# Side-chain swaps in a minibinder against a STAS domain-containing protein

The target is a STAS domain-containing protein.

Target sequence: MTSPTTTTYRLLPGDNRCAIVCCVDQGGTPPVFAARAETDGEHVRVVVSGEVDMATADTMLQSVLREPAGRVTLDLRAVTFFDSVAIHAVVQLSRRYPDALTVLPSRQVRRVLEISGLAEQTWVAPA

Starting binder sequence: NPAFFSKFFFYFVDFTKRARKILEKKPKLSESQKRETYKKFMRKLLAANATKEALEEVIAELEDHVN

Co-folded model of the target and the binder:
């Protein structure tokens, strides 16, 4: 059995029995966050799940920046919390990849983008 | 680009800075408890119209909650 301090969920990998997300070492609690990058030629696709906040936003950002890319898709459709720190990270990406970033928002992320005045940016995918 | 942000966005930034300062002064709270408390009150701010008045009210509620 994995200890609670080293896993996001006490779950088995793979099928519908459980999902294990490799945790960020934050001590004391399982983190609810994952970011995975896939590269296909010039296109980097980063899929993020869970909560993007002051503890995880830099990890999300670095997951994108780690790979040189001509085009980036940031898939936030599984993101359940998104705050001003997360917004700053995405805006930094939009400056780094002008006309080359697409963000796929969850309902929660879209709401935060709307309140922040960013929902009409060209890098925000339509619903 | 800061020029694209709504006026409401800056209240969210201000909330994050002030909430962090309040929670740093509470050594009885674990880091996980501080994160969950921050998220609880950030959700309250997002549910309210993000005005200066709402910001101050949510900050006061946070202070009451942790004091």
């Amino acid at each position: 059995m994995t200890s609670p301090t080293t896993t996001t969920y006490r779950l088995l990998p793979g099928d519908n029995r459980c999902a294990i997300v490799c945790c960020v070492d934050q001590g004391g609690t399982p983190p609810v966050f994952a970011a995975r990058a896939e590269t296909d030629g010039e296109h980097v696709r980063v899929v993020v799940s869970g909560e993007v906040d002051m503890a995880t936003a830099d990890t999300m950002l670095q997951s994108v920046l780690r790979e040189p890319a001509g085009r980036v898709t940031l898939d936030l459709r599984a993101v359940t919390f998104f705050d001003s720190v997360a917004i700053h990270a995405v805006v930094q990406l939009s400056r780094r990849y002008p006309d080359a970033l697409t963000v796929l928002p969850s309902r929660q992320v879209r709401r935060v983008l709307e309140i922040s005045g960013l929902a009409e940016q060209t890098w925000v995918a339509p619903a | 680009n800061p020029a694209f942000f709504s006026k409401f966005f800056f209240y969210f930034v201000d909330f994050t800075k002030r909430a962090r300062k309040i929670l740093e002064k509470k050594p009885k709270l674990s880091e996980s408890q501080k994160r969950e408390t921050y998220k609880k009150f950030m959700r309250k701010l997002l549910a309210a119209n993000a005005t200066k008045e709402a910001l101050e009210e949510v900050i006061a509620e946070l202070e009451d909650h942790v004091n």

All structures and binding outcomes described here are computed, and none comes from an experiment.

## The two helices

Trial 1. What happens when the binder takes Val13His in its first helix and Tyr38Arg in its second?

Result: Predicted binding is weaker, so the starting design remains the parent sequence, on which the next swap is made. His13 gains packing and a hydrogen bond with target Ser84, which valine only grazes. Arg38, however, gives up tyrosine's packing against target Met54, Phe81 and Asp83 and its hydrogen bond to Asp83, while binder Arg43 loses Phe81. These losses may outweigh the gain, but neither swap is tested alone.

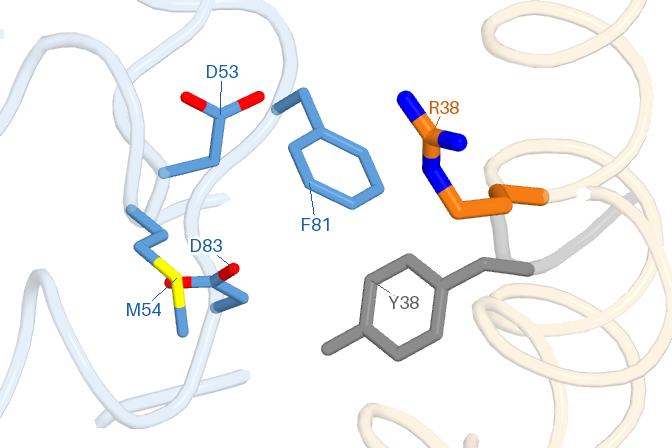
Tyr38Arg near target Asp53, Met54, Phe81 and Asp83, with the old side chain gray, the new one orange and target residues blue. These views use one predicted model apiece and draw its polar contacts as dashes; only those that persist from model to model count as bonds in the text.

Trial 2. How does Phe9Ile, in the binder's first helix, fare?

Result: The calculation disfavors it. Phe9 lies against target Ser84, Ile87, His88 and Ser116, a span that a shorter, branched side chain may be unable to cover. The variant cannot be placed reliably on the target, so its new contacts are unknown.

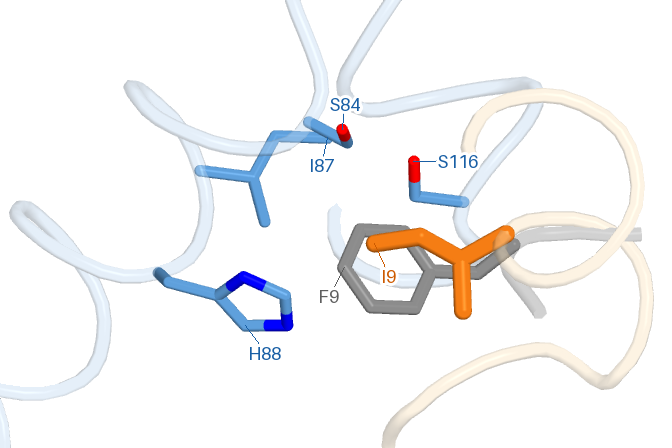
Phe9Ile with target Ser84, Ile87, His88 and Ser116.

Trial 3. What does Leu46Val do in the binder's second helix?

Result: Predicted affinity rises sharply, and this variant becomes the parent sequence. Leucine rests only on target Val112, whereas valine also meets Arg111 and Ile115 and makes a backbone hydrogen bond with Arg111. The shorter side chain probably lets the helix settle closer while keeping the contact hydrophobic.

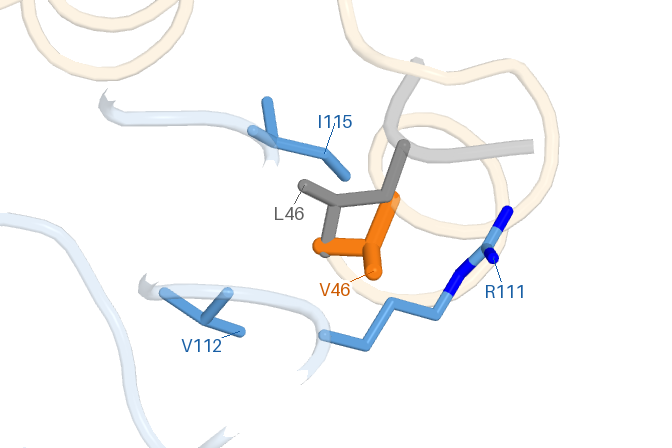
Leu46Val with target Arg111, Val112 and Ile115.

## The loops and the first helix

Trial 4. What follows from Asn49Ser, in the loop after the binder's second helix?

Result: The variant is predicted to bind worse. Asn49 hydrogen-bonds to target Arg111, but serine, perhaps too short to reach, holds no lasting contact. New packing between binder Phe12 and target Ser84 does not appear to compensate.

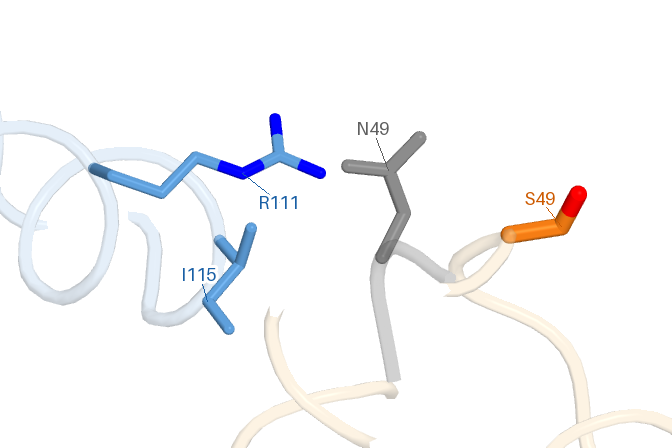
Asn49Ser with target Arg111 and Ile115.

Trial 5. How does the binder respond to Phe12Tyr in its first helix?

Result: Predicted affinity falls steeply. Phe12 touches target Ile115, and tyrosine adds Ser84 and Val112, so the contacts alone do not explain the drop. One possibility is that the hydroxyl is pushed into a largely nonpolar spot, where it sheds water without gaining a hydrogen bond.

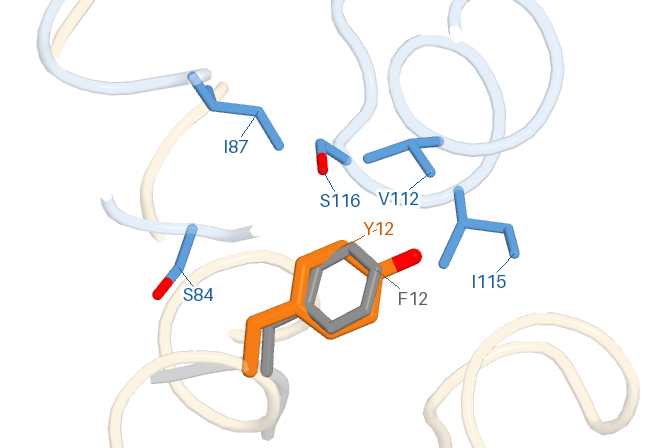
Phe12Tyr with target Ser84, Ile87, Val112, Ile115 and Ser116.

Trial 6. What about Asn49Met, back in the binder's loop?

Result: This swap is computed to be strongly unfavorable. Methionine trades the hydrogen bond to target Arg111 for packing against Ile115. Serine and methionine both lose that bond and both lower predicted affinity, which suggests that asparagine has the length and polarity this position needs.

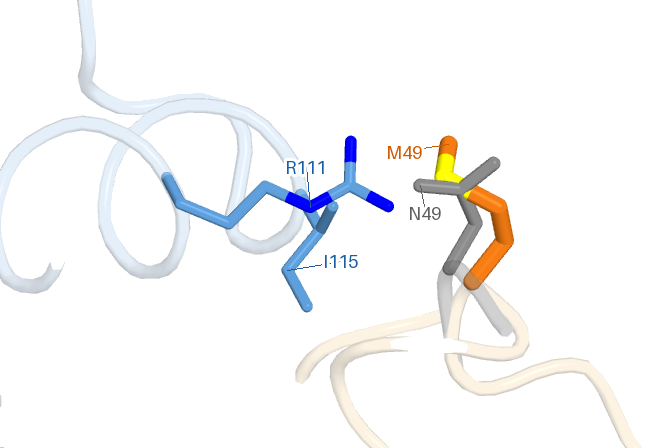
Asn49Met with target Arg111 and Ile115.

Trial 7. What if Phe4Val, in the binder's N-terminal loop, is paired with Asn49Ser?

Result: The pair is disfavored by the calculation. Either residue at position 4 only skims target Ser116, Gly117, Leu118 and Gln121. Ser49 again lacks the bond to target Arg111, although binder Phe12 picks up target Asp83 and Ser84. Asn49Ser is unfavorable by itself and could account for the outcome.

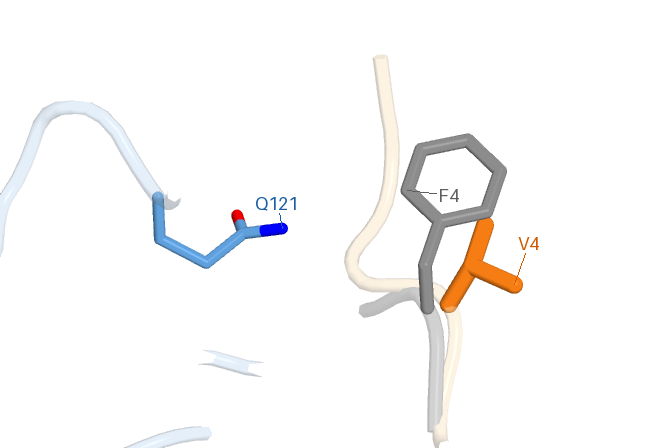
Phe4Val with target Gln121.

Trial 8. What is the effect of Phe8Ser, early in the binder's first helix?

Result: Predicted binding is stronger, and Ser8 joins Val46 in the parent sequence. Serine keeps the ring's contact with target Ile115, and nearby binder Ser6 now nestles against target Ser116. Removing bulk may let the adjoining loop sit more snugly.

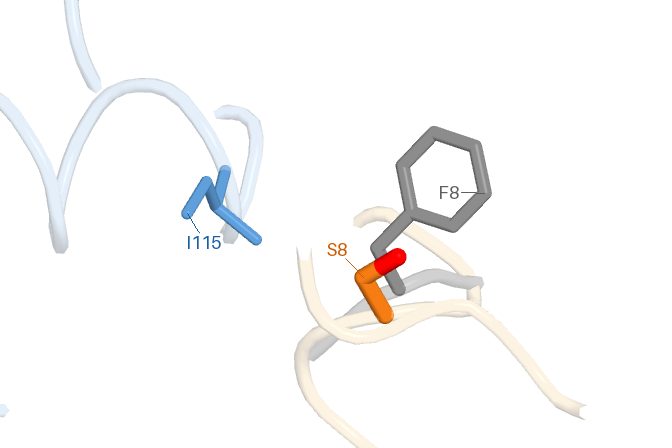
Phe8Ser with target Ile115.

Trial 9. How does Thr16Pro, farther along the same helix, turn out?

Result: Predicted affinity falls. Both side chains only brush target Ser84, but contacts shift elsewhere. Binder Phe12 gains target Asp83, Ser84 and Val112, while binder Ser8 loses target Ile115. Binder Ser6 also loses its packing with target Ser116 and a hydrogen bond to that residue's backbone. Proline cannot donate a helical hydrogen bond, so it may distort the helix and displace the loop.

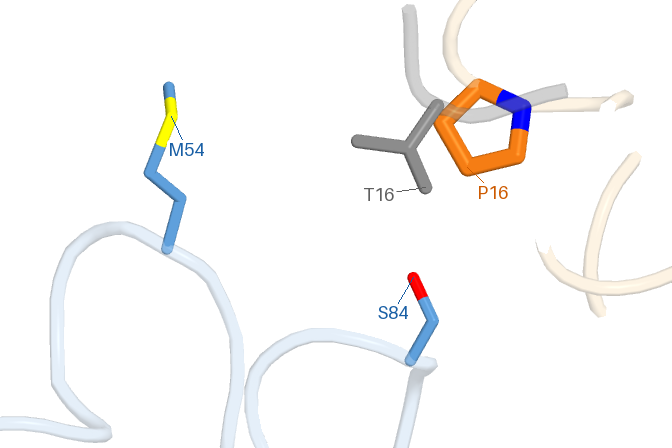
Thr16Pro with target Met54 and Ser84.

## The second helix and its neighbors

Trial 10. What comes of Tyr38Met in the binder's second helix, together with Ala50Gly in the following loop?

Result: Predicted binding is about the same, and the parent sequence stays. Tyr38 leans on target Phe81 and Asp83 and hydrogen-bonds to Asp83, whereas methionine finds no stable partner. Position 50 hardly reaches target Ile115 either way. The tyrosine's contacts may be dispensable, unless the glycine offsets their loss.

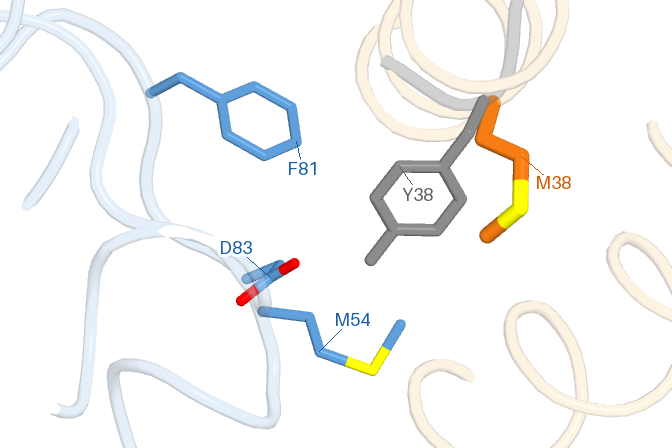
Tyr38Met with target Met54, Phe81 and Asp83.

Trial 11. What does Ala47Gln do, late in the binder's second helix?

Result: The calculation is essentially indifferent, and the swap is not kept. Alanine makes only glancing contact with target Arg111, and glutamine has no persistent contact, so this position probably lies outside the working interface.

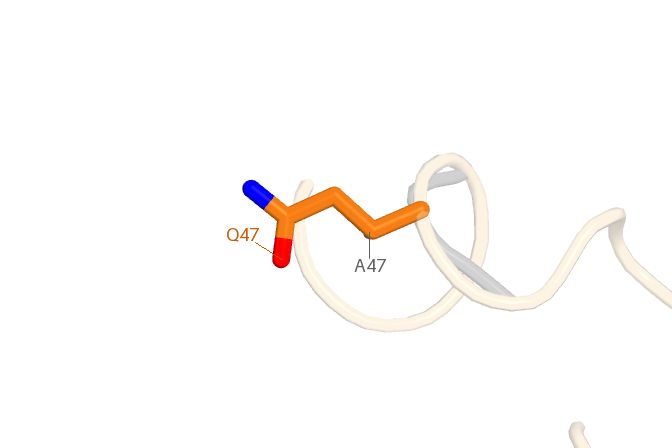
Ala47Gln, with no target residue near enough to draw.

Trial 12. What happens with a swap in each binder helix, Phe12Leu and Met42Phe?

Result: The pair is favored by the calculation, and both enter the parent sequence. Leu12 keeps the contact with target Ile115, and Phe42 keeps those with Phe81 and Asp83. Elsewhere, binder Arg35 gains packing with target Pro31 and binder Val46 regains it with Ile115, while binder Lys39 loses its salt bridge to target Asp53. An aromatic ring may suit Phe81, or leucine may fit more easily beside Ile115, but the two effects cannot be separated.

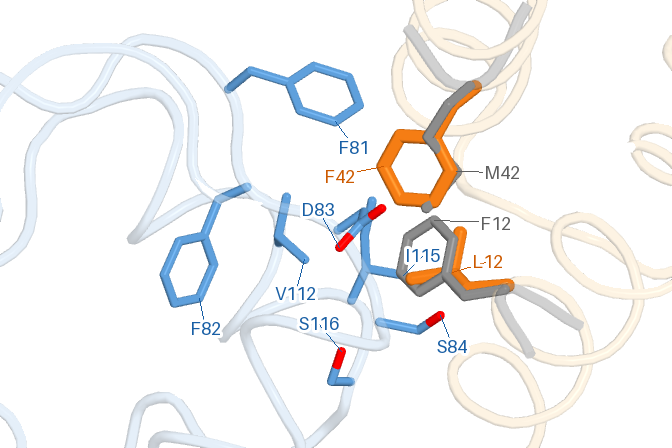
Met42Phe and Phe12Leu with target Phe81, Phe82, Asp83, Ser84, Val112, Ile115 and Ser116.

## The N-terminal loop and the helical faces

Trial 13. How does Ser6Thr fare in the binder's N-terminal loop?

Result: Predicted affinity holds level, so Ser6 stays. Threonine preserves the hydrogen bond to the backbone of target Ile115, along with the packing and backbone-to-backbone bond at Ser116. It drops the side-chain bond to the Ser116 backbone, apparently at little cost.

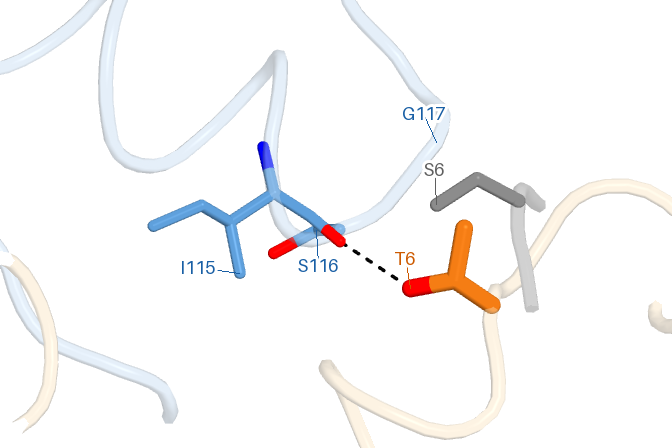
Ser6Thr with target Ile115, Ser116 and Gly117.

Trial 14. What about Pro2Asn, near the start of the binder?

Result: The swap is computed to be roughly neutral and is set aside. Proline and asparagine both scarcely reach target Arg95, so there seems to be little interaction to gain or lose.

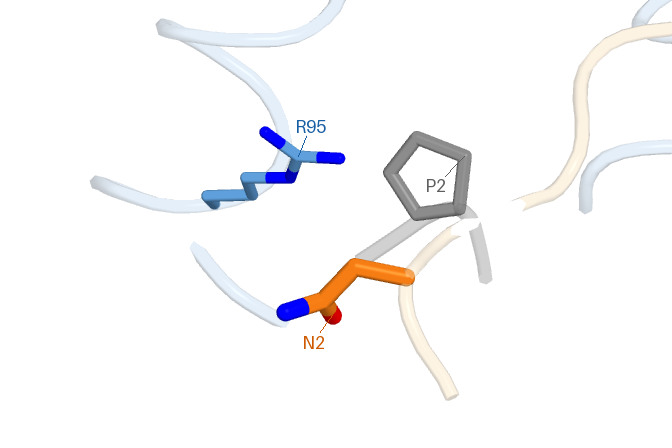
Pro2Asn with target Arg95, the old binder superimposed on the new pose.

Trial 15. What follows from Thr16Arg in the binder's first helix?

Result: The variant is predicted to bind about as well, and Thr16 stays. Arginine replaces a faint contact with target Ser84 with packing against Val85. Tolerance of so large a residue suggests that proline's penalty here arises from the backbone.

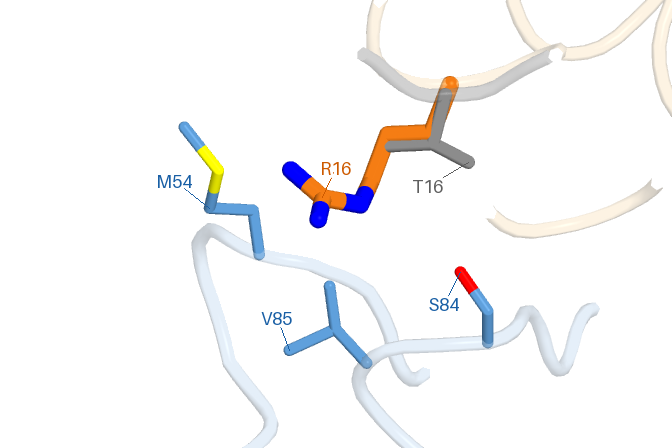
Thr16Arg with target Met54, Ser84 and Val85.

Trial 16. What is the effect of Arg43Lys in the binder's second helix?

Result: Predicted binding hardly changes, and the parent sequence stands. Lysine still lies against target Phe81 but lacks arginine's salt bridge to Glu51, and binder Arg35 loses target Pro31. Neither lost contact appears decisive, perhaps in part because binder Lys39 also pairs with Glu51.

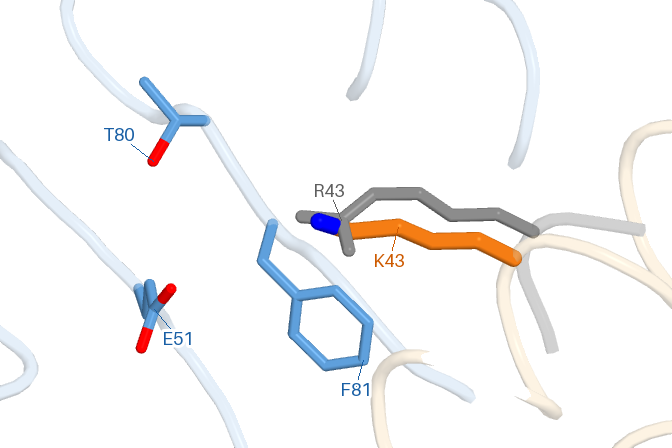
Arg43Lys with target Glu51, Thr80 and Phe81.

Trial 17. How does the binder respond to Leu12Met in its first helix?

Result: The calculation shows no clear preference, so Leu12 remains. Methionine extends the packing from target Ile115 to Val112 and Ser116, while binder Arg35 loses target Pro31. Either nonpolar side chain seems to serve, and the broader contact brings no predicted gain.

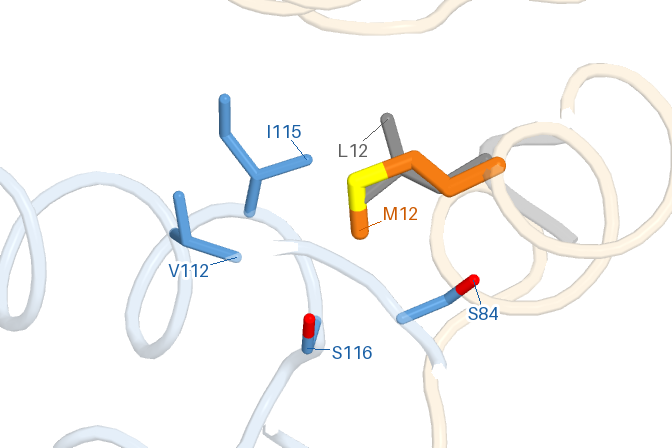
Leu12Met with target Ser84, Val112, Ile115 and Ser116.

Trial 18. What does Pro2Lys do in the binder's N-terminal loop?

Result: Predicted affinity is about unchanged, and the swap is not kept. Proline's marginal contact with target Arg95 gives way to a lysine with no regular partner. As with asparagine, this points to a position that contributes little.

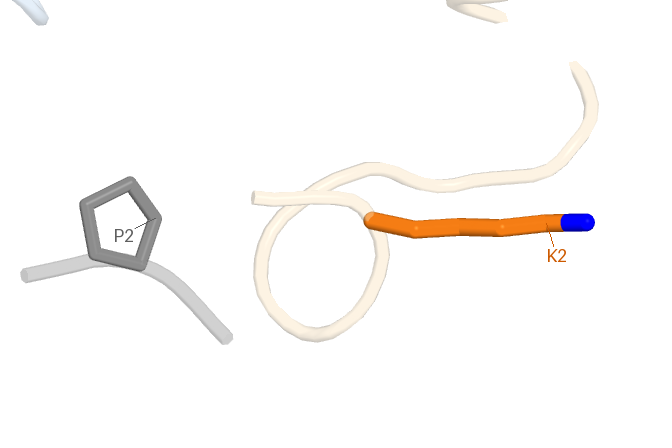
Pro2Lys, with the old binder superimposed on the new pose and no target residue near enough to draw.

## The whole interface

The best design of the series is the parent sequence from trial 12, carrying Phe8Ser, Phe12Leu, Met42Phe and Leu46Val. It is predicted to bind far better than the start, and its interface is modelled with confidence.

Final binder sequence: NPAFFSKSFFYLVDFTKRARKILEKKPKLSESQKRETYKKFFRKLVAANATKEALEEVIAELEDHVN

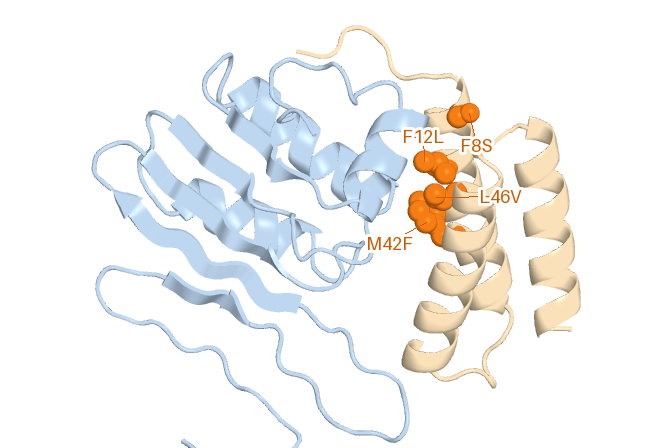
The final complex, with the target pale blue, the binder pale orange and the side chains that differ from the start as orange spheres.

What does this target want from a binder?

The predictions favor closely fitted, mostly nonpolar side chains against the target's helices. Binder Phe9 spans target Ser84, Ile87, His88 and Ser116, while binder Phe5, never varied, covers Val91 and Leu118. Around target Ile115, modest size is preferred: valine at binder position 46 gives the largest predicted gain, and serine outdoes phenylalanine at 8. Leucine or methionine serves at 12, and serine or threonine at 6 supplies a hydroxyl for the target's backbone.

At target Phe81 and Asp83, the favored design places binder Tyr38 and Phe42, although the tyrosine may be replaceable and Phe42 is favored only as tested, alongside Leu12. Positive side chains at binder positions 39 and 43 lie on Phe81 and complement target Glu51. Asparagine is preferred at binder position 49, possibly for the bond to target Arg111 seen in an earlier parent sequence.

The predictions argue against isoleucine at binder position 9, tyrosine at 12, proline at 16, serine or methionine at 49, and His13 combined with Arg38. The swaps tried at positions 2 and 47 make little computed difference.